# Mutations in an antibody Fv modelled against HpaR

A glutamate near the end of a helix, just before a proline-rich tail, marks the site examined on HpaR, the homoprotocatechuate degradation operon regulator of Gammaproteobacteria. All structures and binding effects described here were computed, and none was measured experimentally.

Target sequence: MPKENEILSLLLVKARESAVSCVRPILAKHEITEQQWRVIRVLSDSEDINAQRLATDSCILSPSLSRILTRLSGDGIIIRKADKTDQRAQTIRLSAKGRRLHKKLLPLVEKEYQTLTKNVGKDTVNRLLPLLQKYSEYHPARPDA

Starting Fv: VH: QVQLVQSGAELKKPGSSVKVSCKASGYTFTASYMNWVKQAPGQGLEWIGRIFPFDGDTHYNQDFKDKATLTVDKSTNTAYMELSSLRSEDTAVYYCARGKLGSLFDWGQGTLVTVSS VL: DIQMTQSPSTLSASVGDRVTITCKASENINNYLSWYQQKPGKAPKLLIYGASALRTGVPSRFSGSGSGTDFTLTISSLQPDDFATYYCGQRYYNTITFGQGTKVEVK

Computed backbone of the complex, before any changes:
């Protein structure tokens, strides 16, 4: 039981690496990391969102997200605005440069993922998706229950 | 974009049963829990249970495990809740709601079930 | 069961007021807390998830704070559209529990 949980945790890391490694060269050619791409992807679906939502939806821890946002802002890819009534209520959106970058990269990234899906098997991927979403909703049972 | 459309209001006699439907669109039906919530007249929200459409796995509020049965039809993207042995205290509005990130992101319009003699 | 206690049960306020609603969990739920708004005859609507993450389309005058057992929903400047009943809800384990609700009504 404990060994099986550790094996699964490591397998998830390996599976993620398999998925991400197929797009990393294209992203690197355009001087962005996979984490930066996740941020761009989340922002492409919204106009202005707060940093807490961005951290949640991109699955990036707040310290790492803060560094990523500083870098992307410095590169002119995102715009950060402080709420005038609450300085802690910062919102983030893609700049025009960021939108153009997203539009350029999205079909290239999708093509690489289509190739990965074909190599892994479409039925395998279709079965993995709901199981991984169910798994990611998991929380441990109450210790004293 | 995400829509949950529930079946219409029901008027039932005590002791009968009712099956409420919830047709989902705008997301991958099999990859999110479908939840059901009760709201009796003038009362707060009470969670009934949830079902994961991919494999049919369920979790129930203990108070409802002998009252409610949750099922899905993956071919029609429809979730169902059946209430058995209806009593007057089962009179309520029943909502379906899509679970995401530990929260109920999208809600159906509600189905009023009235139980009276 | 994790019990959620909201306060106050009813709150009278005027447009422009700062409104604060609290929610206390009977045990640590980290940040697995949501805030919902419900108007009469309508389904509840998710405002905030993960204790503080504002859903798309929710005005920035709404904010959530807290972690662990004590949580707060704040409306910085109440608008006519904000008179409603508010619920907190948690899903730390495999079940969901709601607070009893807070009705925000016109003074």
């Amino acid at each position: 039981m404990p060994k099986e949980n550790e094996i699964l945790s490591l397998l998830l890391v390996k599976a993620r690496e398999s998925a991400v490694s197929c797009v990393r060269p294209i992203l690197a050619k355009h001087e962005i990391t996979e984490q930066q791409w996740r941020v761009i992807r989340v922002l492409s679906d919204s106009e202005d969102i707060n940093a807490q939502r961005l951290a949640t939806d991109s699955c990036i821890l707040s310290p790492s997200l803060s560094r990523i946002l500083t870098r992307l802002s410095g590169d002119g890819i995102i715009i950060r605005k402080a709420d005038k009534t609450d300085q802690r209520a910062q919102t983030i959106r893609l700049s025009a440069k960021g939108r153009r970058l997203h539009k350029k990269l999205l079909p290239l990234v999708e093509k690489e993922y289509q190739t990965l899906t074909k190599n892994v098997g479409k039925d395998t991927v279709n079965r993995l998706l709901p199981l991984l979403q169910k798994y990611s909703e998991y929380h441990p049972a109450r210790p004293d229950a | 974009q995400v829509q949950l459309v529930q079946s219409g209001a029901e008027l039932k006699k005590p002791g009968s049963s009712v099956k409420v439907s919830c047709k989902a669109s705008g997301y991958t039906f099999t990859a999110s829990y479908m939840n059901w919530v009760k709201q009796a007249p003038g009362q707060g929200l009470e969670w009934i249970g949830r079902i994961f459409p991919f494999d049919g796995d369920t979790h129930y509020n203990q108070d409802f495990k002998d009252k409610a049965t949750l099922t899905v039809d993956k071919s029609t993207n429809t979730a169902y809740m059946e209430l058995s042995s209806l009593r007057s205290e089962d009179t309520a509005v029943y909502y379906c709601a899509r679970g995401k990130l530990g929260s109920l992101f999208d809600w159906g319009q509600g189905t009023l079930v009235t139980v009276s003699s | 069961d994790i019990q959620m206690t909201q306060s106050p049960s009813t709150l009278s306020a005027s447009v422009g007021d700062r409104v604060t609603i609290t929610c206390k969990a009977s045990e640590n739920i980290n940040n697995y807390l949501s805030w919902y708004q419900q108007k009469p005859g309508k389904a509840p609507k998710l405002l905030i998830y993960g204790a503080s993450a504002l859903r798309t389309g929710v005005p920035s005058r709404f904010s959530g704070s807290g972690s662990g057992t004590d949580f707060t929903l704040t409306i910085s400047s109440l608008q006519p559209d904000d008179f409603a009943t508010y619920y907190c809800g948690q899903r730390y384990y495999n079940t969901i529990t709601f607070g009893q609700g807070t009705k925000v009504e016109v003074k």

Numbering runs sequentially along each chain. Antibody residues are labelled VH or VL, and unlabelled residues belong to HpaR. The starting Fv had no reliable binding pose and served as the initial best design so far.

## 1. VL position 92

With asparagine in place of VL Tyr92, the candidate ranked below the starting design in predicted binding. Neither could be placed reliably on HpaR, so no contact explained the loss of this CDR-L3 aromatic ring being unfavorable. Tyrosine was kept.

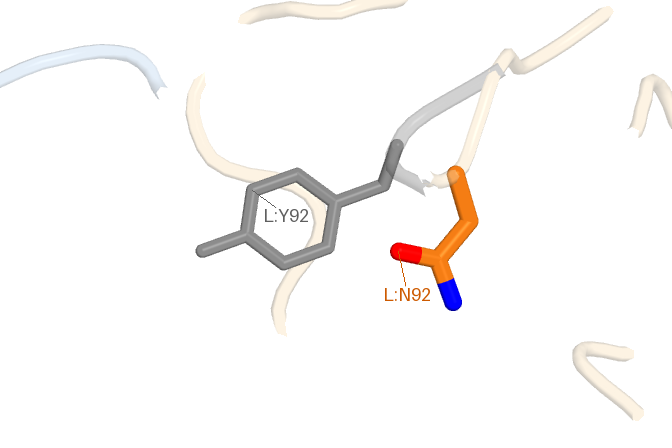
Asparagine in place of VL Tyr92, with the old side chain gray and the new one orange; target residues, blue in the close-ups, are too distant to appear here. The close-ups each come from a single predicted structure, whose polar contacts are dashed; some don't hold up in repeat predictions, and the text doesn't count them.

## 2. VH position 52

The candidate with tyrosine in place of VH Phe52 showed improved predicted binding. A defined pose emerged, in which this CDR-H2 tyrosine lay against Pro130 and Lys134 and hydrogen-bonded to their backbone. Tyrosine differs from phenylalanine only by a hydroxyl, which probably anchored the ring to the helix. This became the best design so far.

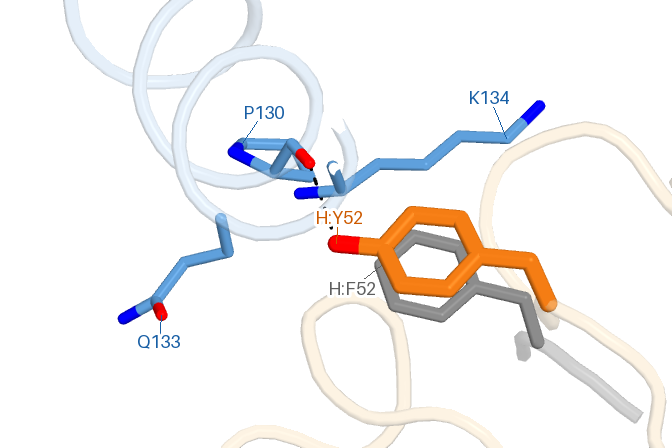
Tyrosine in place of VH Phe52, with Pro130, Gln133 and Lys134.

## 3. VL positions 53, 54 and 93

Tyrosine in place of both VL Ala53 and VL Leu54, with glutamine in place of VL Tyr93, sharply lowered predicted affinity. In CDR-L2, VL Ala53 had rested against Arg53 and the VL Leu54 backbone had hydrogen-bonded to it. In CDR-L3, VL Tyr93 had covered the tail from Pro140 to Pro143. No reliable pose remained. Crowding near Arg53 or loss of the ring against the prolines could have been responsible, and the set was dropped.

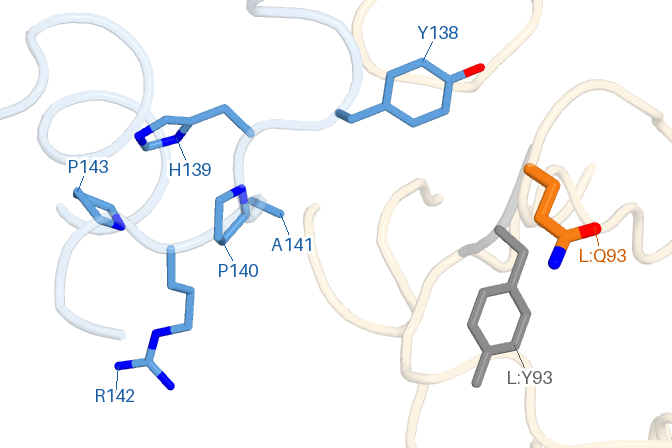
Glutamine in place of VL Tyr93, with the target stretch from Tyr138 to Pro143.

## 4. VH position 100 and VL positions 49 and 94

Glutamine in place of VH Lys100, threonine in place of VL Tyr49 and phenylalanine in place of VL Asn94 gave a large predicted loss against the best design so far. VH Lys100 had only grazed Glu137, as VL Asn94 had the tail. The framework residue VL Tyr49, however, had packed against Arg53 and hydrogen-bonded to it and Asp57. Threonine's shorter reach may explain why the pose became uncertain, although that mutation was not tested alone. None was retained.

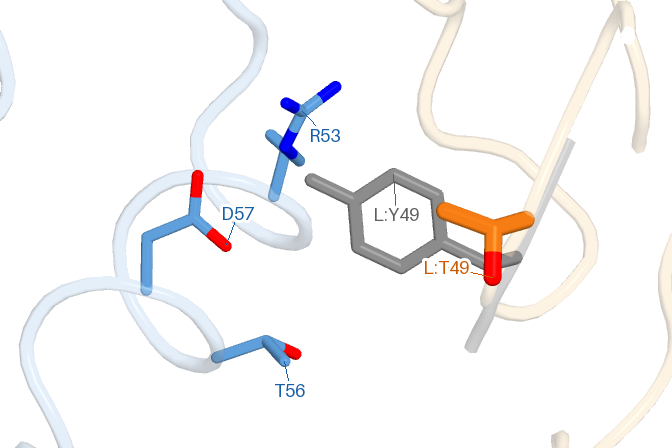
Threonine in place of VL Tyr49, with Arg53, Thr56 and Asp57.

## 5. VH position 102

With lysine in place of VH Gly102, the candidate fell far below the best design so far in modelled binding. This CDR-H3 glycine had made only marginal contact with Glu137. Lysine might have paired with that carboxylate, but no dependable pose was found, perhaps because the long, charged chain fitted poorly. Glycine stayed.

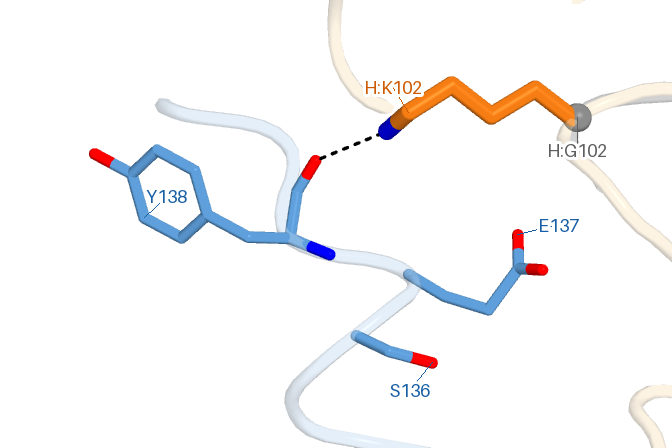
Lysine in place of VH Gly102, with Ser136, Glu137 and Tyr138.

## 6. VH position 102

The candidate with histidine in place of VH Gly102 showed essentially unchanged predicted binding. Unlike the glycine, histidine packed against Glu137 and His139, hydrogen-bonding to the former through its backbone and also to the latter. The position could therefore accept a side chain, but the contacts did not explain the absence of a gain. The mutation was not adopted.

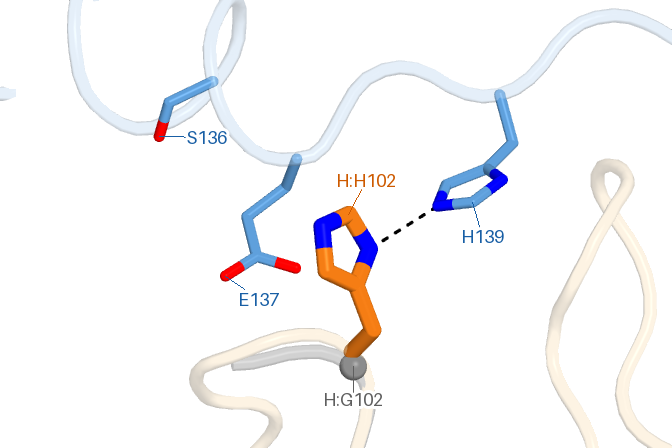
Histidine in place of VH Gly102, with Ser136, Glu137 and His139.

## 7. VH position 99 and VL positions 52 and 56

With glutamine in place of VH Gly99, alanine in place of VL Ser52 and glutamine in place of VL Thr56, predicted affinity increased. VH Gln99 hydrogen-bonded to Glu137, where glycine had no steady contact; an amide is a suitable donor for a carboxylate. VL Ala52 preserved the serine's backbone bond to Asn50 and its packing on Gln52, suggesting that the hydroxyl was dispensable. VL Gln56 kept a hydrogen bond to Arg53 and also reached Ser46. Elsewhere, VH Tyr33 gained packing on Glu137, while VL Tyr93 lost it on Pro143. The mutations were carried forward together, their individual contributions unresolved.

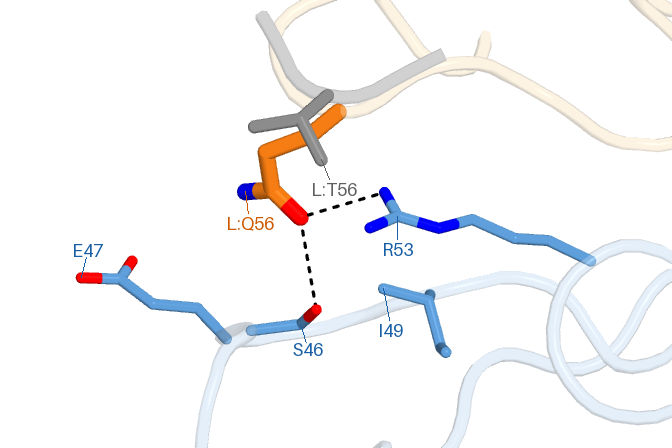
Glutamine in place of VL Thr56, with Ser46, Glu47, Ile49 and Arg53.

## 8. VH position 52

Histidine in place of VH Tyr52 produced a large loss in computed binding. The tyrosine had packed on Pro130 and Lys134 and bonded to their backbone, whereas the candidate had no reliable pose. Histidine is aromatic and can donate a hydrogen bond, but was probably too short to do the same work. Tyrosine was kept.

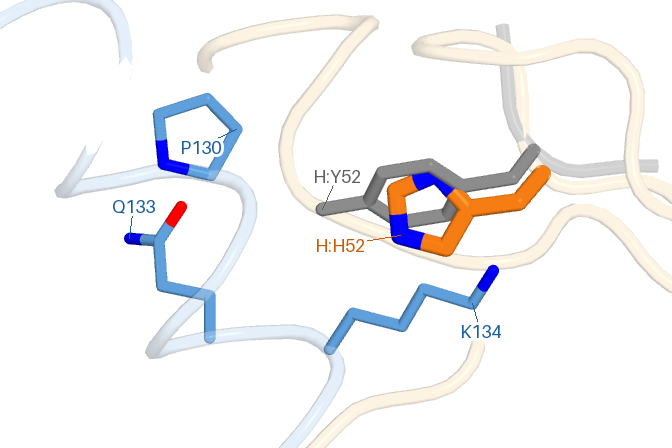
Histidine in place of VH Tyr52, with Pro130, Gln133 and Lys134.

## 9. VH position 54

With tyrosine in place of VH Phe54, the candidate ranked alongside the best design so far in predicted binding. Both CDR-H2 rings lay on Pro130 and Leu131, and the hydroxyl gained no hydrogen bond at this nonpolar patch. Along the tail, VL Tyr32 shifted from His139 to Pro140, VL Glu27 lost its salt bridge with Arg142, and VL Tyr93 left Ala141. Phenylalanine remained.

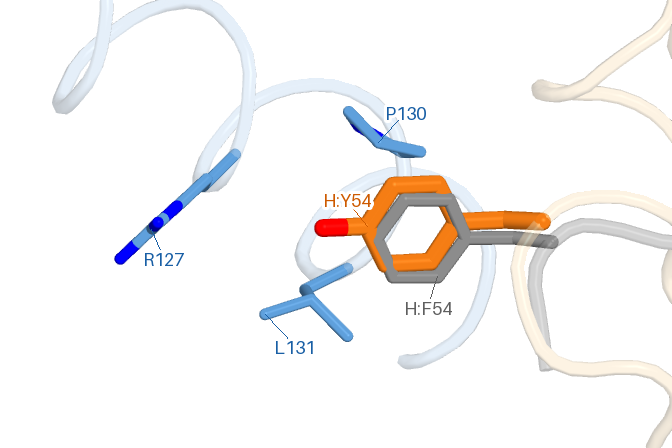
Tyrosine in place of VH Phe54, with Arg127, Pro130 and Leu131.

## 10. VL position 54

The candidate with glutamine in place of VL Leu54 showed about the same modelled binding. Leucine had by now only brushed Asn50 and Arg53. Glutamine hydrogen-bonded to Arg53, but through its backbone, so the new side chain apparently added little. Leucine was retained.

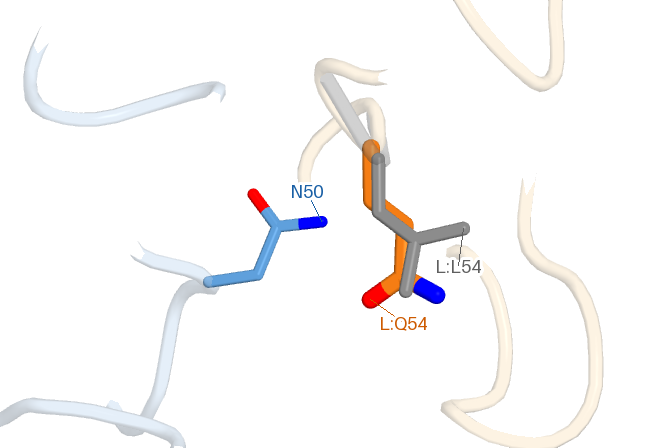
Glutamine in place of VL Leu54, with Asn50.

## 11. VH position 101 and VL position 55

Histidine in place of both VH Leu101 and VL Arg55 raised predicted affinity. In CDR-H3, VH His101 kept the leucine's backbone bond to Glu137 and added packing and a hydrogen bond with Asp57, a carboxylate better suited to a polar ring than to leucine. VL position 55 had little contact with Arg53 before or after. The contacts pointed to VH His101, although removing a positive charge near Arg53 may also have helped. Both mutations were carried forward.

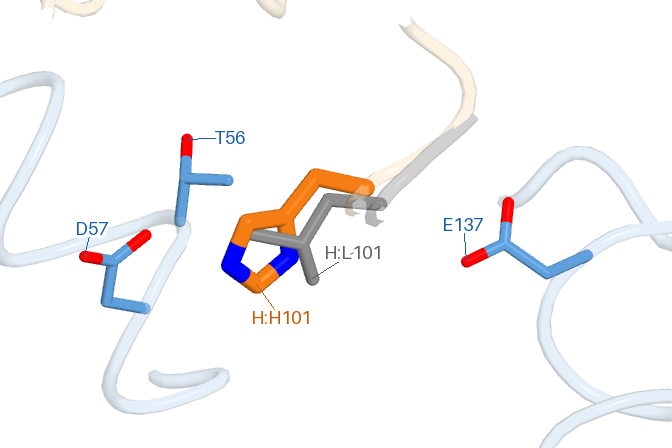
Histidine in place of VH Leu101, with Thr56, Asp57 and Glu137.

## 12. VH position 33 and VL positions 30 and 53

Serine in place of VH Tyr33, tyrosine in place of VL Asn30 and glutamate in place of VL Ala53 caused a large predicted loss. In CDR-H1, VH Tyr33 had packed on Lys134, Glu137 and Tyr138 and hydrogen-bonded to the last, a surface serine could hardly cover. VL Asn30 had merely skimmed Arg142, and VL Ala53 had lain against Arg53. Despite the chance of a salt bridge there, no reliable pose survived. The cause could not be isolated, and the set was discarded.

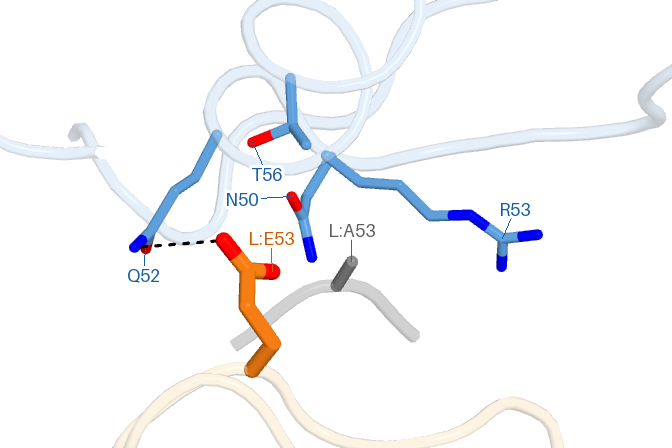
Glutamate in place of VL Ala53, with Asn50, Gln52, Arg53 and Thr56.

## 13. VH position 102

With histidine in place of VH Gly102, the candidate ranked above the best design so far in predicted binding. Histidine kept the backbone bond that glycine now made to Glu137, packed on Glu137 and His139, and hydrogen-bonded to His139. VL Asn94 also settled against His139, Pro140 and Ala141. The same mutation had been neutral in candidate 6, so its benefit seemed to depend on the intervening mutations, perhaps the nearby VH Gln99 and VH His101. It was adopted.

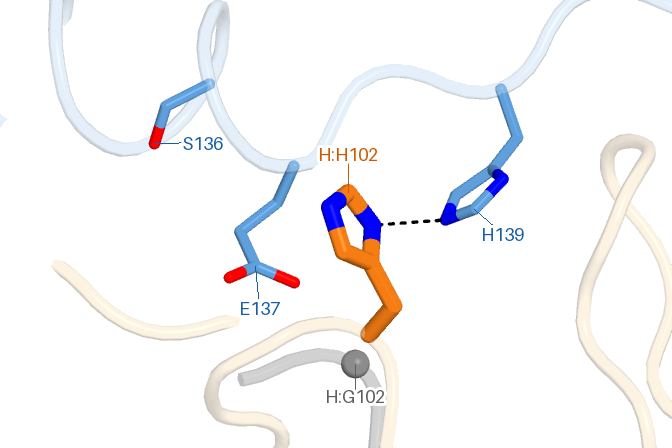
Histidine in place of VH Gly102, with Ser136, Glu137 and His139.

## 14. VH position 57 and VL position 91

The candidate with asparagine in place of VH Asp57 and glutamate in place of VL Arg91 showed reduced predicted binding. The CDR-H2 aspartate had packed on Lys134 and formed a salt bridge with it, whereas neutral asparagine scarcely reached it. In CDR-L3, VL Glu91 kept the backbone bond to His139 but exchanged packing for another hydrogen bond. VL Tyr92 gained packing on His139, while VH His101 lost packing on Asp57, and VL Asn94 lost packing on His139 and its backbone bond to Pro140. The missing salt bridge was a plausible but unproven cause. Neither mutation was kept.

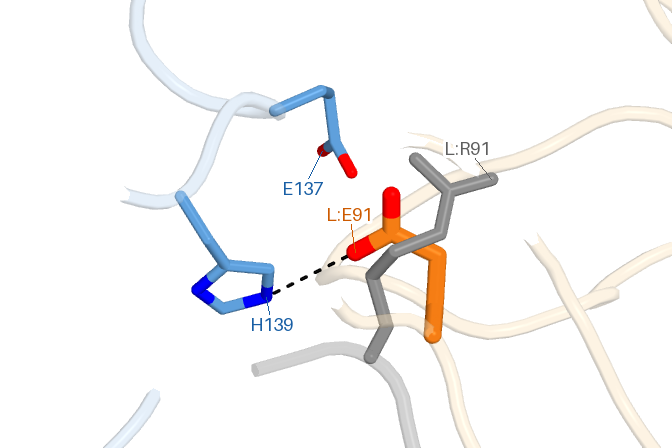
Glutamate in place of VL Arg91, with Glu137 and His139.

## 15. VH position 52 and VL positions 27 and 54

With arginine in place of VH Tyr52, asparagine in place of VL Glu27 and glutamate in place of VL Leu54, predicted affinity fell steeply. The pose became uncertain. Previously, VH Tyr52 had gripped Pro130 and Lys134, VL Glu27 in CDR-L1 had paired with Arg142, and the VL Leu54 backbone had bonded to Asn50. Removing the tyrosine and bringing a positive charge near Lys134 may have sufficed, though the other mutations could have contributed. All were rejected.

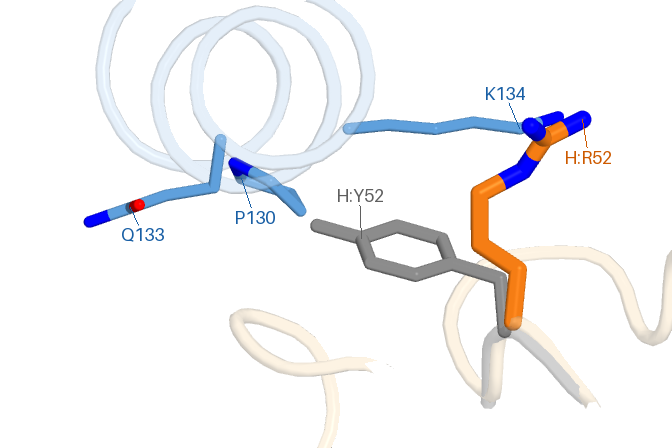
Arginine in place of VH Tyr52, overlaid on the earlier design's pose, with Pro130, Gln133 and Lys134.

## Final design and preferences of the site

Candidate 13 was the best overall, with a confidently modelled interface and far better predicted binding than the start. It had acquired VH Tyr52, Gln99, His101 and His102, and VL Ala52, His55 and Gln56.

Final Fv: VH: QVQLVQSGAELKKPGSSVKVSCKASGYTFTASYMNWVKQAPGQGLEWIGRIYPFDGDTHYNQDFKDKATLTVDKSTNTAYMELSSLRSEDTAVYYCARQKHHSLFDWGQGTLVTVSS VL: DIQMTQSPSTLSASVGDRVTITCKASENINNYLSWYQQKPGKAPKLLIYGAAALHQGVPSRFSGSGSGTDFTLTISSLQPDDFATYYCGQRYYNTITFGQGTKVEVK

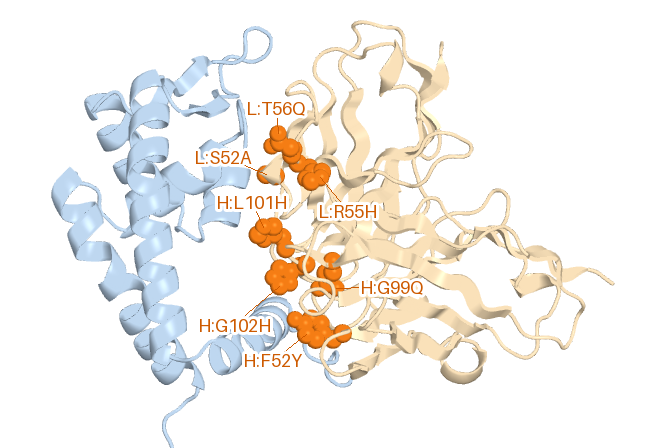
The final complex, with HpaR pale blue, the Fv pale orange and side chains that differ from the start as orange spheres.

The predictions most clearly favored tyrosine at VH 52, against Pro130 and Lys134. Around it, the modelled interface used aromatic rings at VH 33 and 54, and aspartates at VH 55 and 57 to pair with Lys134. Near Glu137, Asp57 and His139, the predictions favored hydrogen-bonding side chains in CDR-H3: glutamine at VH 99 and histidine at VH 101, with histidine at VH 102 helping in that background.

On less direct evidence, they favored keeping VL Tyr49 by Asp57, a small residue at VL 53 and glutamine at VL 56 by Arg53, VL Tyr93 along the tail, and VL Glu27 opposite Arg142. They argued against phenylalanine or histidine at VH 52, lysine at VH 102, and combinations that removed interface tyrosines or salt bridges.